Engineer: The target is a protein adenylyltransferase: MDALALLRQATPELKKRFGVAKIGLFGSYVRGEERPDSDVDVLVLFREEETFDNYMDCKFYLEDLFGRKVDLVMEGAIKKRLRPYIISEVVYA

The starting binder is a nanobody: QLQLVESGGGLVQAGGSMRLSCAASRNIADYLFGWHRQAPGKQRELVAKIRGTSTDYADSVKGRFTISRDNTKNTVYLQMNSLKVEDTAVYYCAALSYYRGSGYWGQGTQVTVSS

Structure prediction before any mutation:
């Protein structure tokens, strides 16, 4: 599975349907260390305030897109100590 | 990682009642919860959500469905009254922690309303 290619192809719909401003991959899929059952780590920024609705719908859409679990992380919720590490490796769609 | 297990689904006659439960694998105090449903050939839709004591409902279920939570049992409920055939769907529990920046879906429970 080419997670980045799938995410890039889906980005117009993600922006339109869920109010996504930016979206990218990080973690094992970016480092090439993923196992066959690895969750896909995805970083998201919404254009407006995050809501339960747009977060959960986006997550459901992405899990259907990738055919596996997605760890969908809101950019504003990244712990301060982890932020430099995640931001330095993220590959935006 | 939070795991969610739905239960209480099944077959019920129109006009009847049913209560769904969503058991969480750990403490739920910091989570916002919702119930979603997906009918055959339809998109998944939000039915009800709860944050603390604040609740919100889809127009199609207002006055008939009640979401509630019991933090001591780590369980969220959906009480469904005056059921209609159009309420037939797979019902999914969803949880989100803004503090942890992550959310989770359950596997779903089937509700079938017969005329």
């Amino acid at each position: 599975m080419d997670a980045l290619a799938l995410l890039r192809q889906a980005t117009p719909e993600l922006k339109k349907r869920f109010g996504v401003a930016k979206i990218g991959l990080f973690g094992s899929y970016v480092r090439g260390e993923e196992r066959p059952d690895s969750d896909v780590d995805v970083l998201v920024l919404f254009r407006e305030e995050e809501t339960f609705d747009n977060y959960m719908d986006c997550k459901f859409y992405l899990e259907d897109l990738f055919g596996r679990k997605v760890d969908l992380v809101m950019e504003g919720a990244i712990k301060k100590r982890l932020r430099p590490y995640i931001i330095s490796e993220v590959v935006y769609a | 990682q939070l795991q969610l297990v739905e239960s209480g689904g099944g077959l019920v006659q129109a006009g009847g009642s049913m209560r769904l439960s969503c058991a969480a694998s750990r403490n739920i105090a910091d989570y916002l919860f919702g119930w979603h449903r997906q009918a055959p050939g339809k998109q998944r839709e939000l039915v009800a959500k709860i944050r603390g004591t604040s609740t919100d409902y889809a127009d199609s279920v207002k006055g008939r469905f009640t979401i509630s939570r019991d933090n001591t049992k780590n369980t969220v409920y959906l009480q469904m009254n005056s059921l209609k055939v159009e309420d037939t769907a797979v019902y999914y529990c969803a949880a989100l922690s803004y503090y942890r920046g992550s959310g989770y879906w359950g596997q779903g429970t089937q509700v079938t309303v017969s005329s």

How does it sit on the target?

Analyst: It centres on a target helix. Numbering each chain sequentially, without an antibody scheme, binder Leu32, His36, Leu46, Lys49 and Leu96 surround target Phe52, and Lys49 forms a salt bridge with target Asp53. Binder Arg44, Ala94, Gly103 and Trp105 cover target Tyr55, Met56, Lys59 and Phe60 between them, while binder Tyr98 reaches an adjoining loop. All structures and binding effects here are computed, not measured.

Engineer: Call the best design so far the parent sequence. Is the A95I variant predicted to be a stronger binder than the parent sequence, or a weaker one?

Analyst: A weaker one. Ala95, in CDR3, only grazes target Phe52 and Met56. Isoleucine yields no reliable pose, so crowding by its branched side chain is just a possibility.

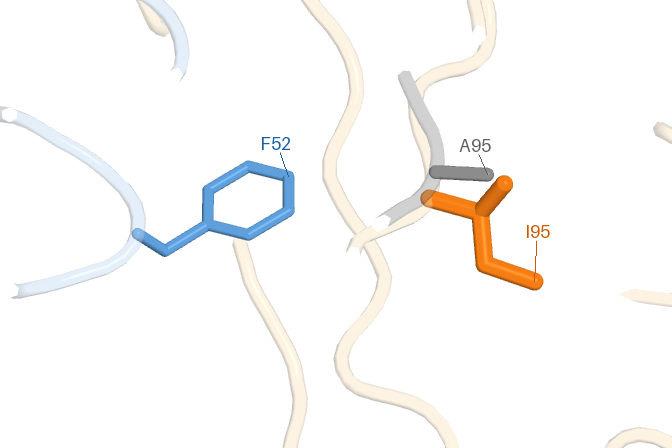
A95I beside target Phe52, with the old side chain gray, the new one orange and target residues blue. Throughout, dashed lines are the polar contacts of just the one model drawn; only those that persist from model to model count as bonds in the text.

Engineer: Do K49F and A94I together weaken or strengthen predicted binding?

Analyst: They weaken it. Phenylalanine cannot replace the salt bridge from CDR2 Lys49 to target Asp53, and isoleucine adds bulk where CDR3 Ala94 meets target Met56. The pose is uncertain, and either swap could be responsible.

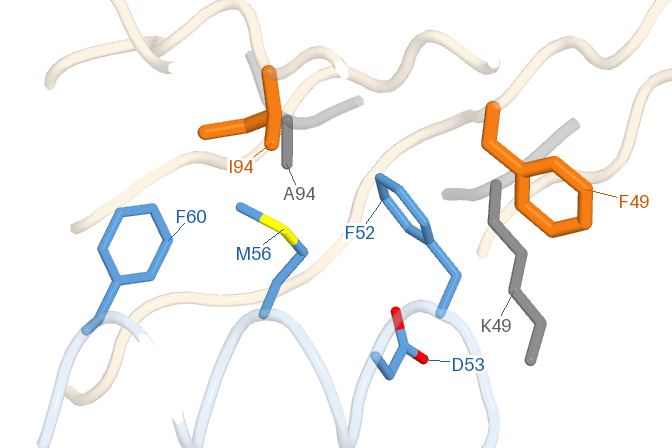
A94I and K49F with target Phe52, Asp53, Met56 and Phe60.

Engineer: Does L96T improve recognition of the target?

Analyst: No, predicted recognition worsens greatly. CDR3 Leu96 lies against the rings of target Phe52 and Tyr55. Threonine gives no dependable pose; being shorter and more polar, it probably cannot fill that hydrophobic space.

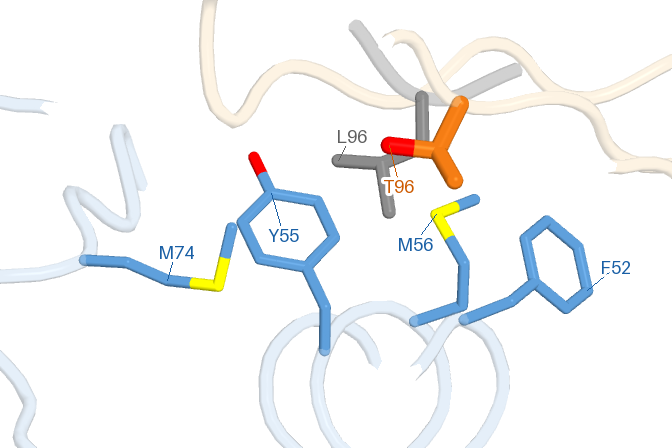
L96T with target Phe52, Tyr55, Met56 and Met74.

Engineer: Does the L96N variant retain less affinity than the parent sequence?

Analyst: Yes, far less is predicted, again without a settled pose. Asparagine roughly resembles leucine in shape but ends in a polar amide, suggesting that these target rings need a nonpolar partner.

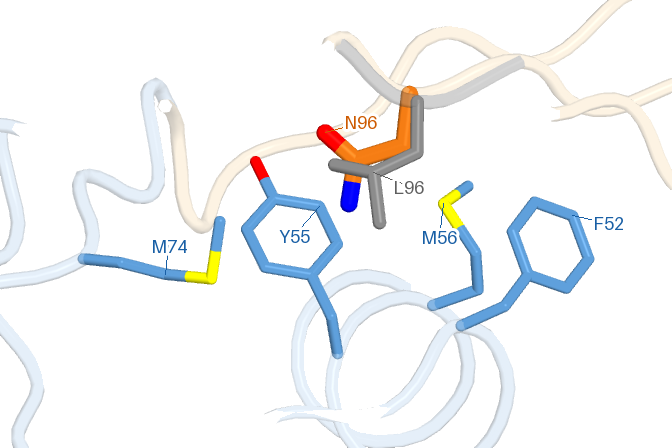
L96N, laid onto the parent sequence's pose, with target Phe52, Tyr55, Met56 and Met74.

Engineer: S102T: keep or toss, binding-wise?

Analyst: Keep; predicted binding improves, and this becomes the parent sequence. CDR3 Ser102 only brushes target Tyr55 and Leu72, whereas threonine rests against Val73 on a target strand. Its extra methyl group plausibly suits that nonpolar neighbour.

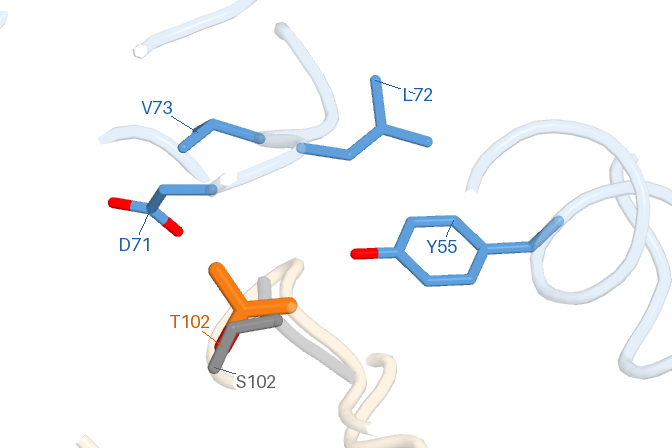
S102T with target Tyr55, Asp71, Leu72 and Val73.

Engineer: Which better describes the F33A variant, a stronger binder or a weaker one?

Analyst: Neither; it is predicted to bind about equally, so the parent sequence stays. Both side chains at this CDR1 position have only marginal contact with target Phe52, so the ring appears dispensable.

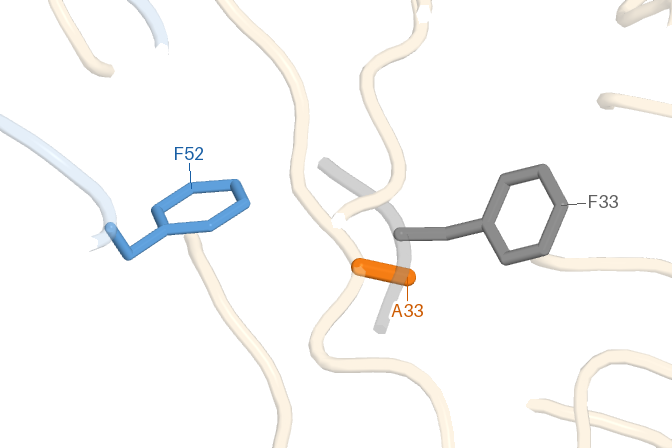
F33A with target Phe52.

Engineer: Does S97H weaken or strengthen binding?

Analyst: It sharply weakens predicted binding. CDR3 Ser97 hardly reaches target Met74, and the histidine variant cannot be placed reliably, so contacts don't explain the loss. The loop may need a small residue here to hold its shape.

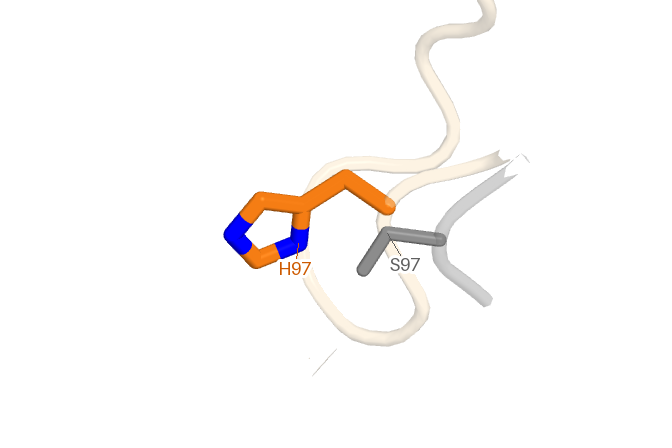
S97H, with no target residue close enough to draw.

Engineer: Does Y98F confer improved recognition?

Analyst: Yes, predicted recognition improves, and the swap joins the parent sequence. CDR3 Tyr98 lies against target Glu50 and Thr51 and hydrogen-bonds to the backbone of target Phe52. Phenylalanine loses that bond, keeps the packing and also meets target Met74. A less polar ring may suit the site better.

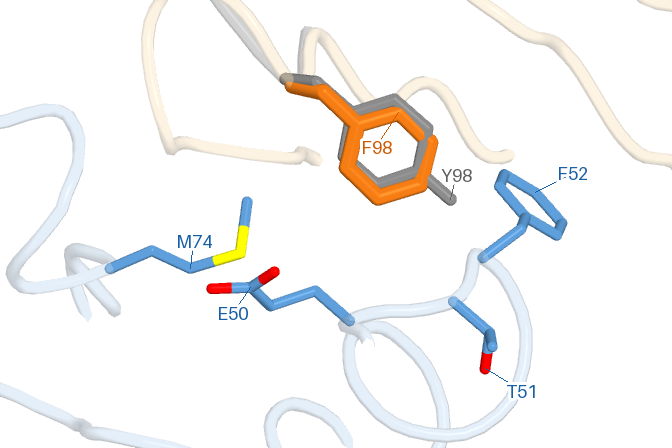
Y98F with target Glu50, Thr51, Phe52 and Met74.

Engineer: Does a variant with L32E and F33A retain less affinity than the parent sequence?

Analyst: No, it is predicted to hold more, and both swaps carry forward. In CDR1, Glu32 sits against target Phe52 as leucine did, and position 33 stays peripheral. Binder Ala94 now reaches that ring too. F33A alone is neutral in an earlier parent sequence, which points to Glu32 or the combination, but no trial isolates L32E.

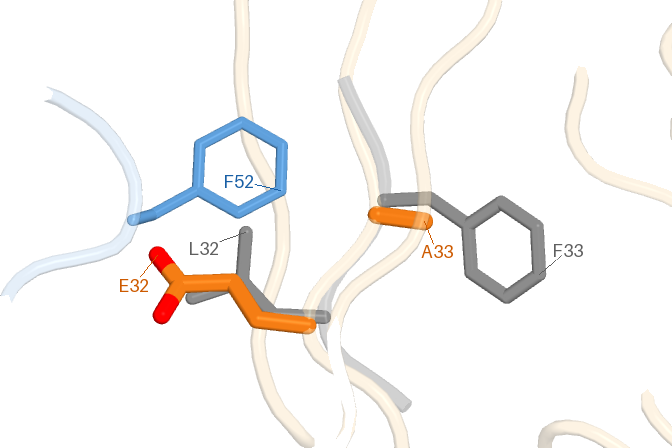
L32E and F33A with target Phe52.

Engineer: T53G with T102S: keep or toss?

Analyst: Toss; predicted binding worsens. Binder position 53, in CDR2, has no persistent target contact either way. Serine at 102 trades threonine's packing against target Val73 for glancing contacts. That fits the earlier benefit of threonine, though glycine might also loosen CDR2.

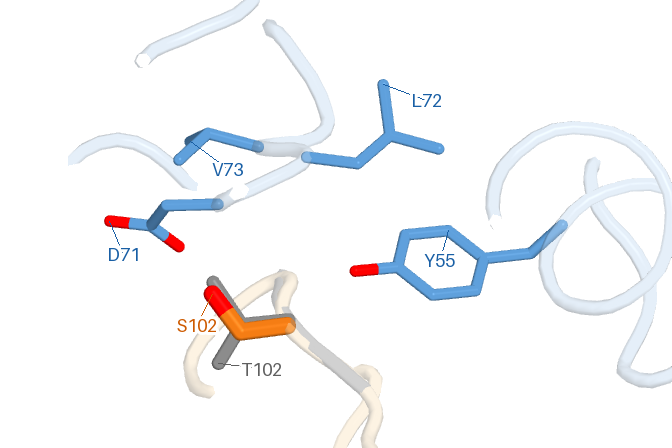
T102S with target Tyr55, Asp71, Leu72 and Val73.

Engineer: Is the F98M variant a stronger binder than the parent sequence, or a weaker one?

Analyst: A weaker one, by prediction. In this parent sequence, Phe98 contacts target Glu50 and Thr51. Methionine keeps those and adds target Met74, so reaching that residue is not enough. A flat, rigid ring may fit better than a flexible chain.

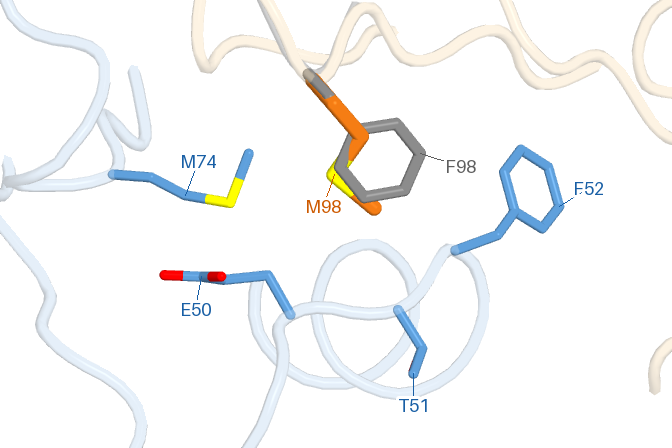
F98M with target Glu50, Thr51, Phe52 and Met74.

Engineer: Does G103S weaken or strengthen binding?

Analyst: It greatly weakens modelled binding. The backbone of CDR3 Gly103 hydrogen-bonds to target Tyr55 and Lys59. Serine bonds to Tyr55 and presses against it, Met56 and Lys59. Meanwhile, binder Gly101 loses its backbone bond with target Met74, and binder Thr102 leaves target Val73. Even a small side chain seems to lever the loop off the strand.

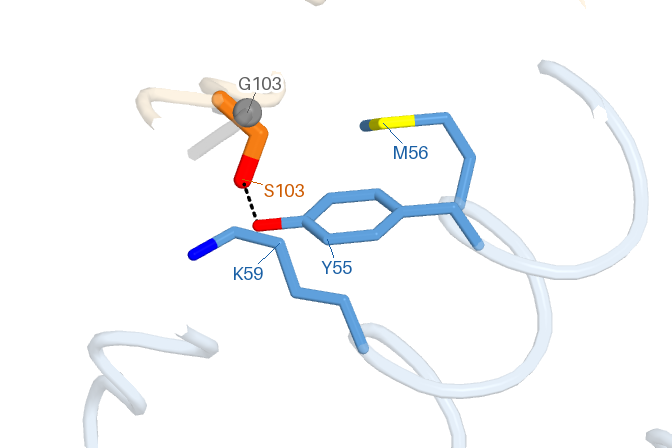
G103S with target Tyr55, Met56 and Lys59.

Engineer: Do E32K and K49N together improve recognition?

Analyst: No, computed recognition is far worse. Both new residues still contact target Phe52, but the salt bridge from binder Lys49 to target Asp53 disappears. A new one between binder Arg44 and target Asp57 apparently cannot compensate. The lost bridge, the charge reversal at 32 or both could be responsible.

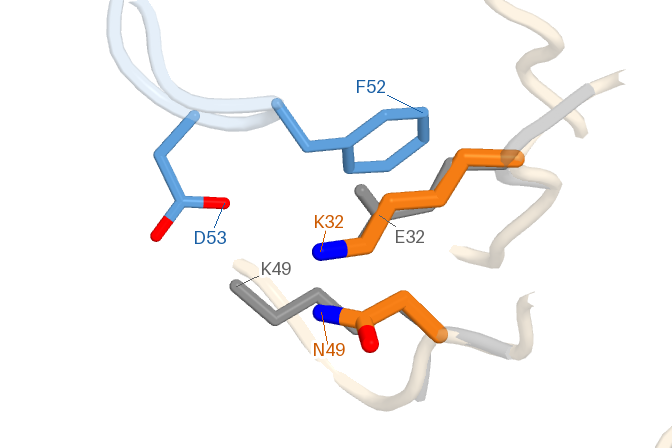
K49N and E32K with target Phe52 and Asp53.

Engineer: Does the G101E variant retain less affinity than the parent sequence?

Analyst: Yes, its predicted affinity is much lower. CDR3 Gly101 makes a backbone-to-backbone hydrogen bond with target Met74. Glutamate loses it and merely skims target Tyr55, Leu72 and Ala77, while binder Thr102 loses target Val73. A side chain probably prevents the loop's close approach.

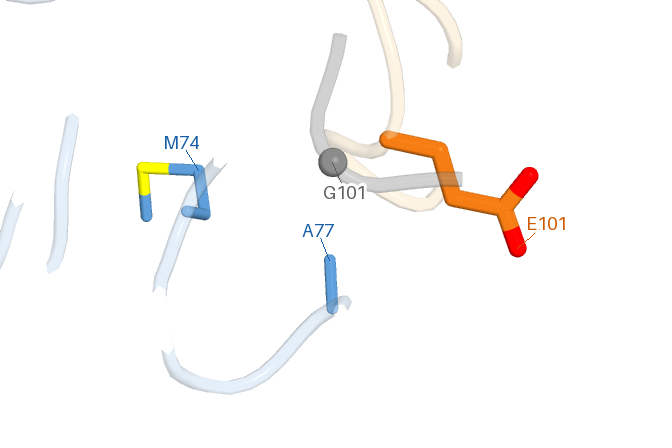
G101E with target Met74 and Ala77.

Engineer: E32V with Y99E: keep or toss, binding-wise?

Analyst: Either; predicted binding is about the same, so the parent sequence stays. Binder Val32 contacts target Phe52 as glutamate does, and CDR3 position 99 remains at the fringe of target Ala77. Both positions look tolerant, although opposing effects could cancel.

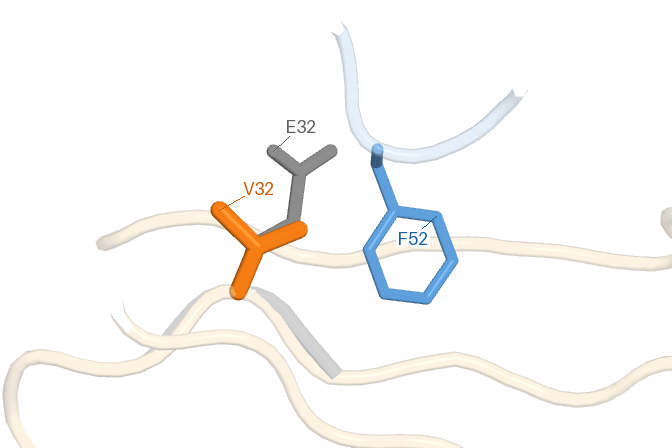
E32V with target Phe52.

Engineer: Which better describes the G101V variant, a stronger binder or a weaker one?

Analyst: A far weaker one, as modelled. Valine packs against target Tyr55, Met74 and Ala77, but the backbone bond is gone. Binder Phe98 also loses target Glu50 and Thr51, and binder Thr102 loses target Val73. The new hydrophobic contacts seem to come at the cost of the surrounding loop's fit.

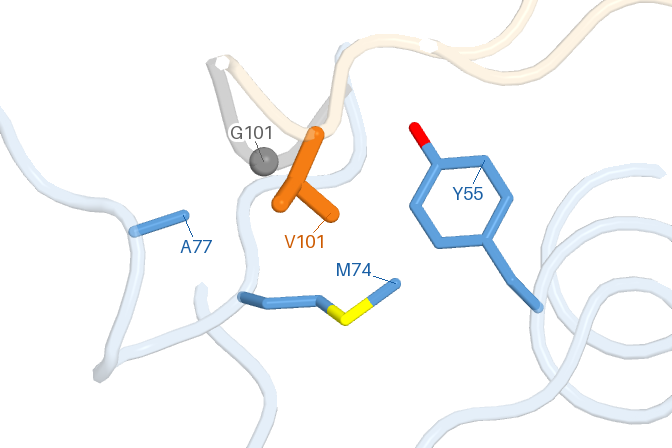
G101V with target Tyr55, Met74 and Ala77.

Engineer: Does G101D weaken or strengthen binding?

Analyst: It weakens predicted binding severely. No trustworthy pose shows what becomes of the bond to target Met74. Since acidic and nonpolar replacements all fare badly, glycine's small size or backbone freedom is the likely requirement.

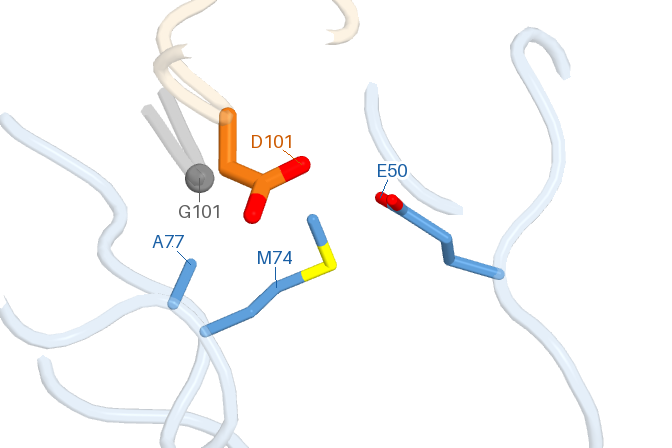
G101D with target Glu50, Met74 and Ala77.

Engineer: Do A33V and A95V confer improved recognition?

Analyst: No, predicted recognition worsens. Like the alanines, both valines only graze target Phe52, with position 95 also near target Met56. However, binder Ala94 loses its packing against Phe52. Added bulk may shift this neighbour, consistent with A95I, but the trial doesn't separate the swaps.

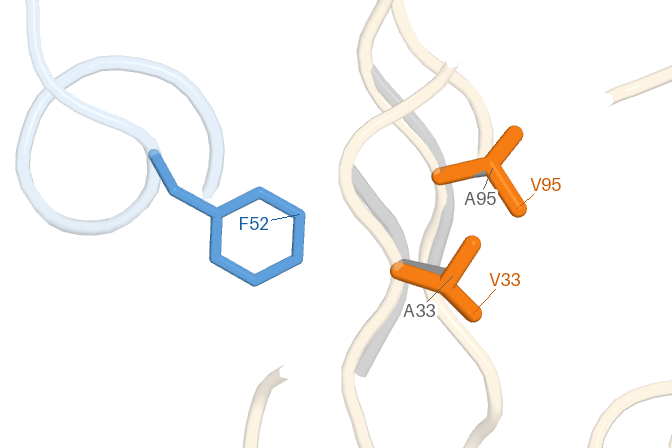
A95V and A33V with target Phe52.

Engineer: Which design comes out best overall?

Analyst: The one carrying L32E, F33A, Y98F and S102T. It is predicted to bind far better than the start, with a confidently modelled interface.

Its sequence is: QLQLVESGGGLVQAGGSMRLSCAASRNIADYEAGWHRQAPGKQRELVAKIRGTSTDYADSVKGRFTISRDNTKNTVYLQMNSLKVEDTAVYYCAALSFYRGTGYWGQGTQVTVSS

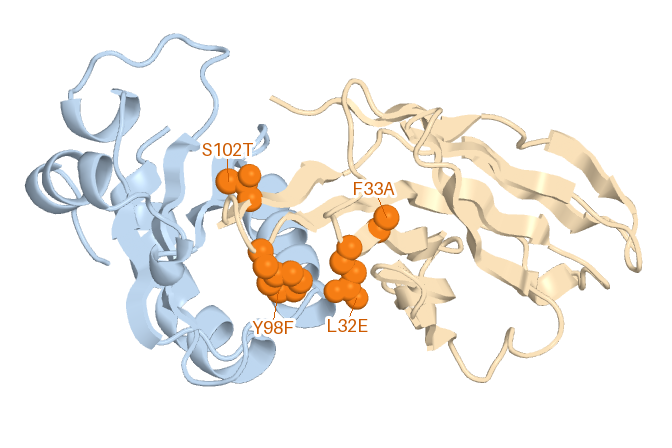
The whole final complex, with the target pale blue, the binder pale orange and side chains that differ from the start as orange spheres.

Engineer: What does this target want from a binder?

Analyst: The predictions favor close packing along its helix. Binder Glu32, His36, Lys49, Ala94 and Leu96 enclose target Phe52, with the clearest evidence for hydrophobic leucine at 96. A positive charge at 49 pairs with target Asp53, though it is only ever changed alongside another swap. Framework Arg44 and Trp105 cover target Phe60, and Trp105 also engages target Met56 and Lys59; no trial varies either framework residue.

In the rest of CDR3, they favor phenylalanine at 98 against target Glu50 and Thr51, and threonine at 102 against target Val73. That threonine is best flanked by glycines at 101 and 103, whose backbones bond to the target's strand and helix respectively.

They disfavor polar residues at binder position 96, added bulk at 95 or 97, and side chains at 101 or 103, where new local contacts can cost the loop its hold on the target strand.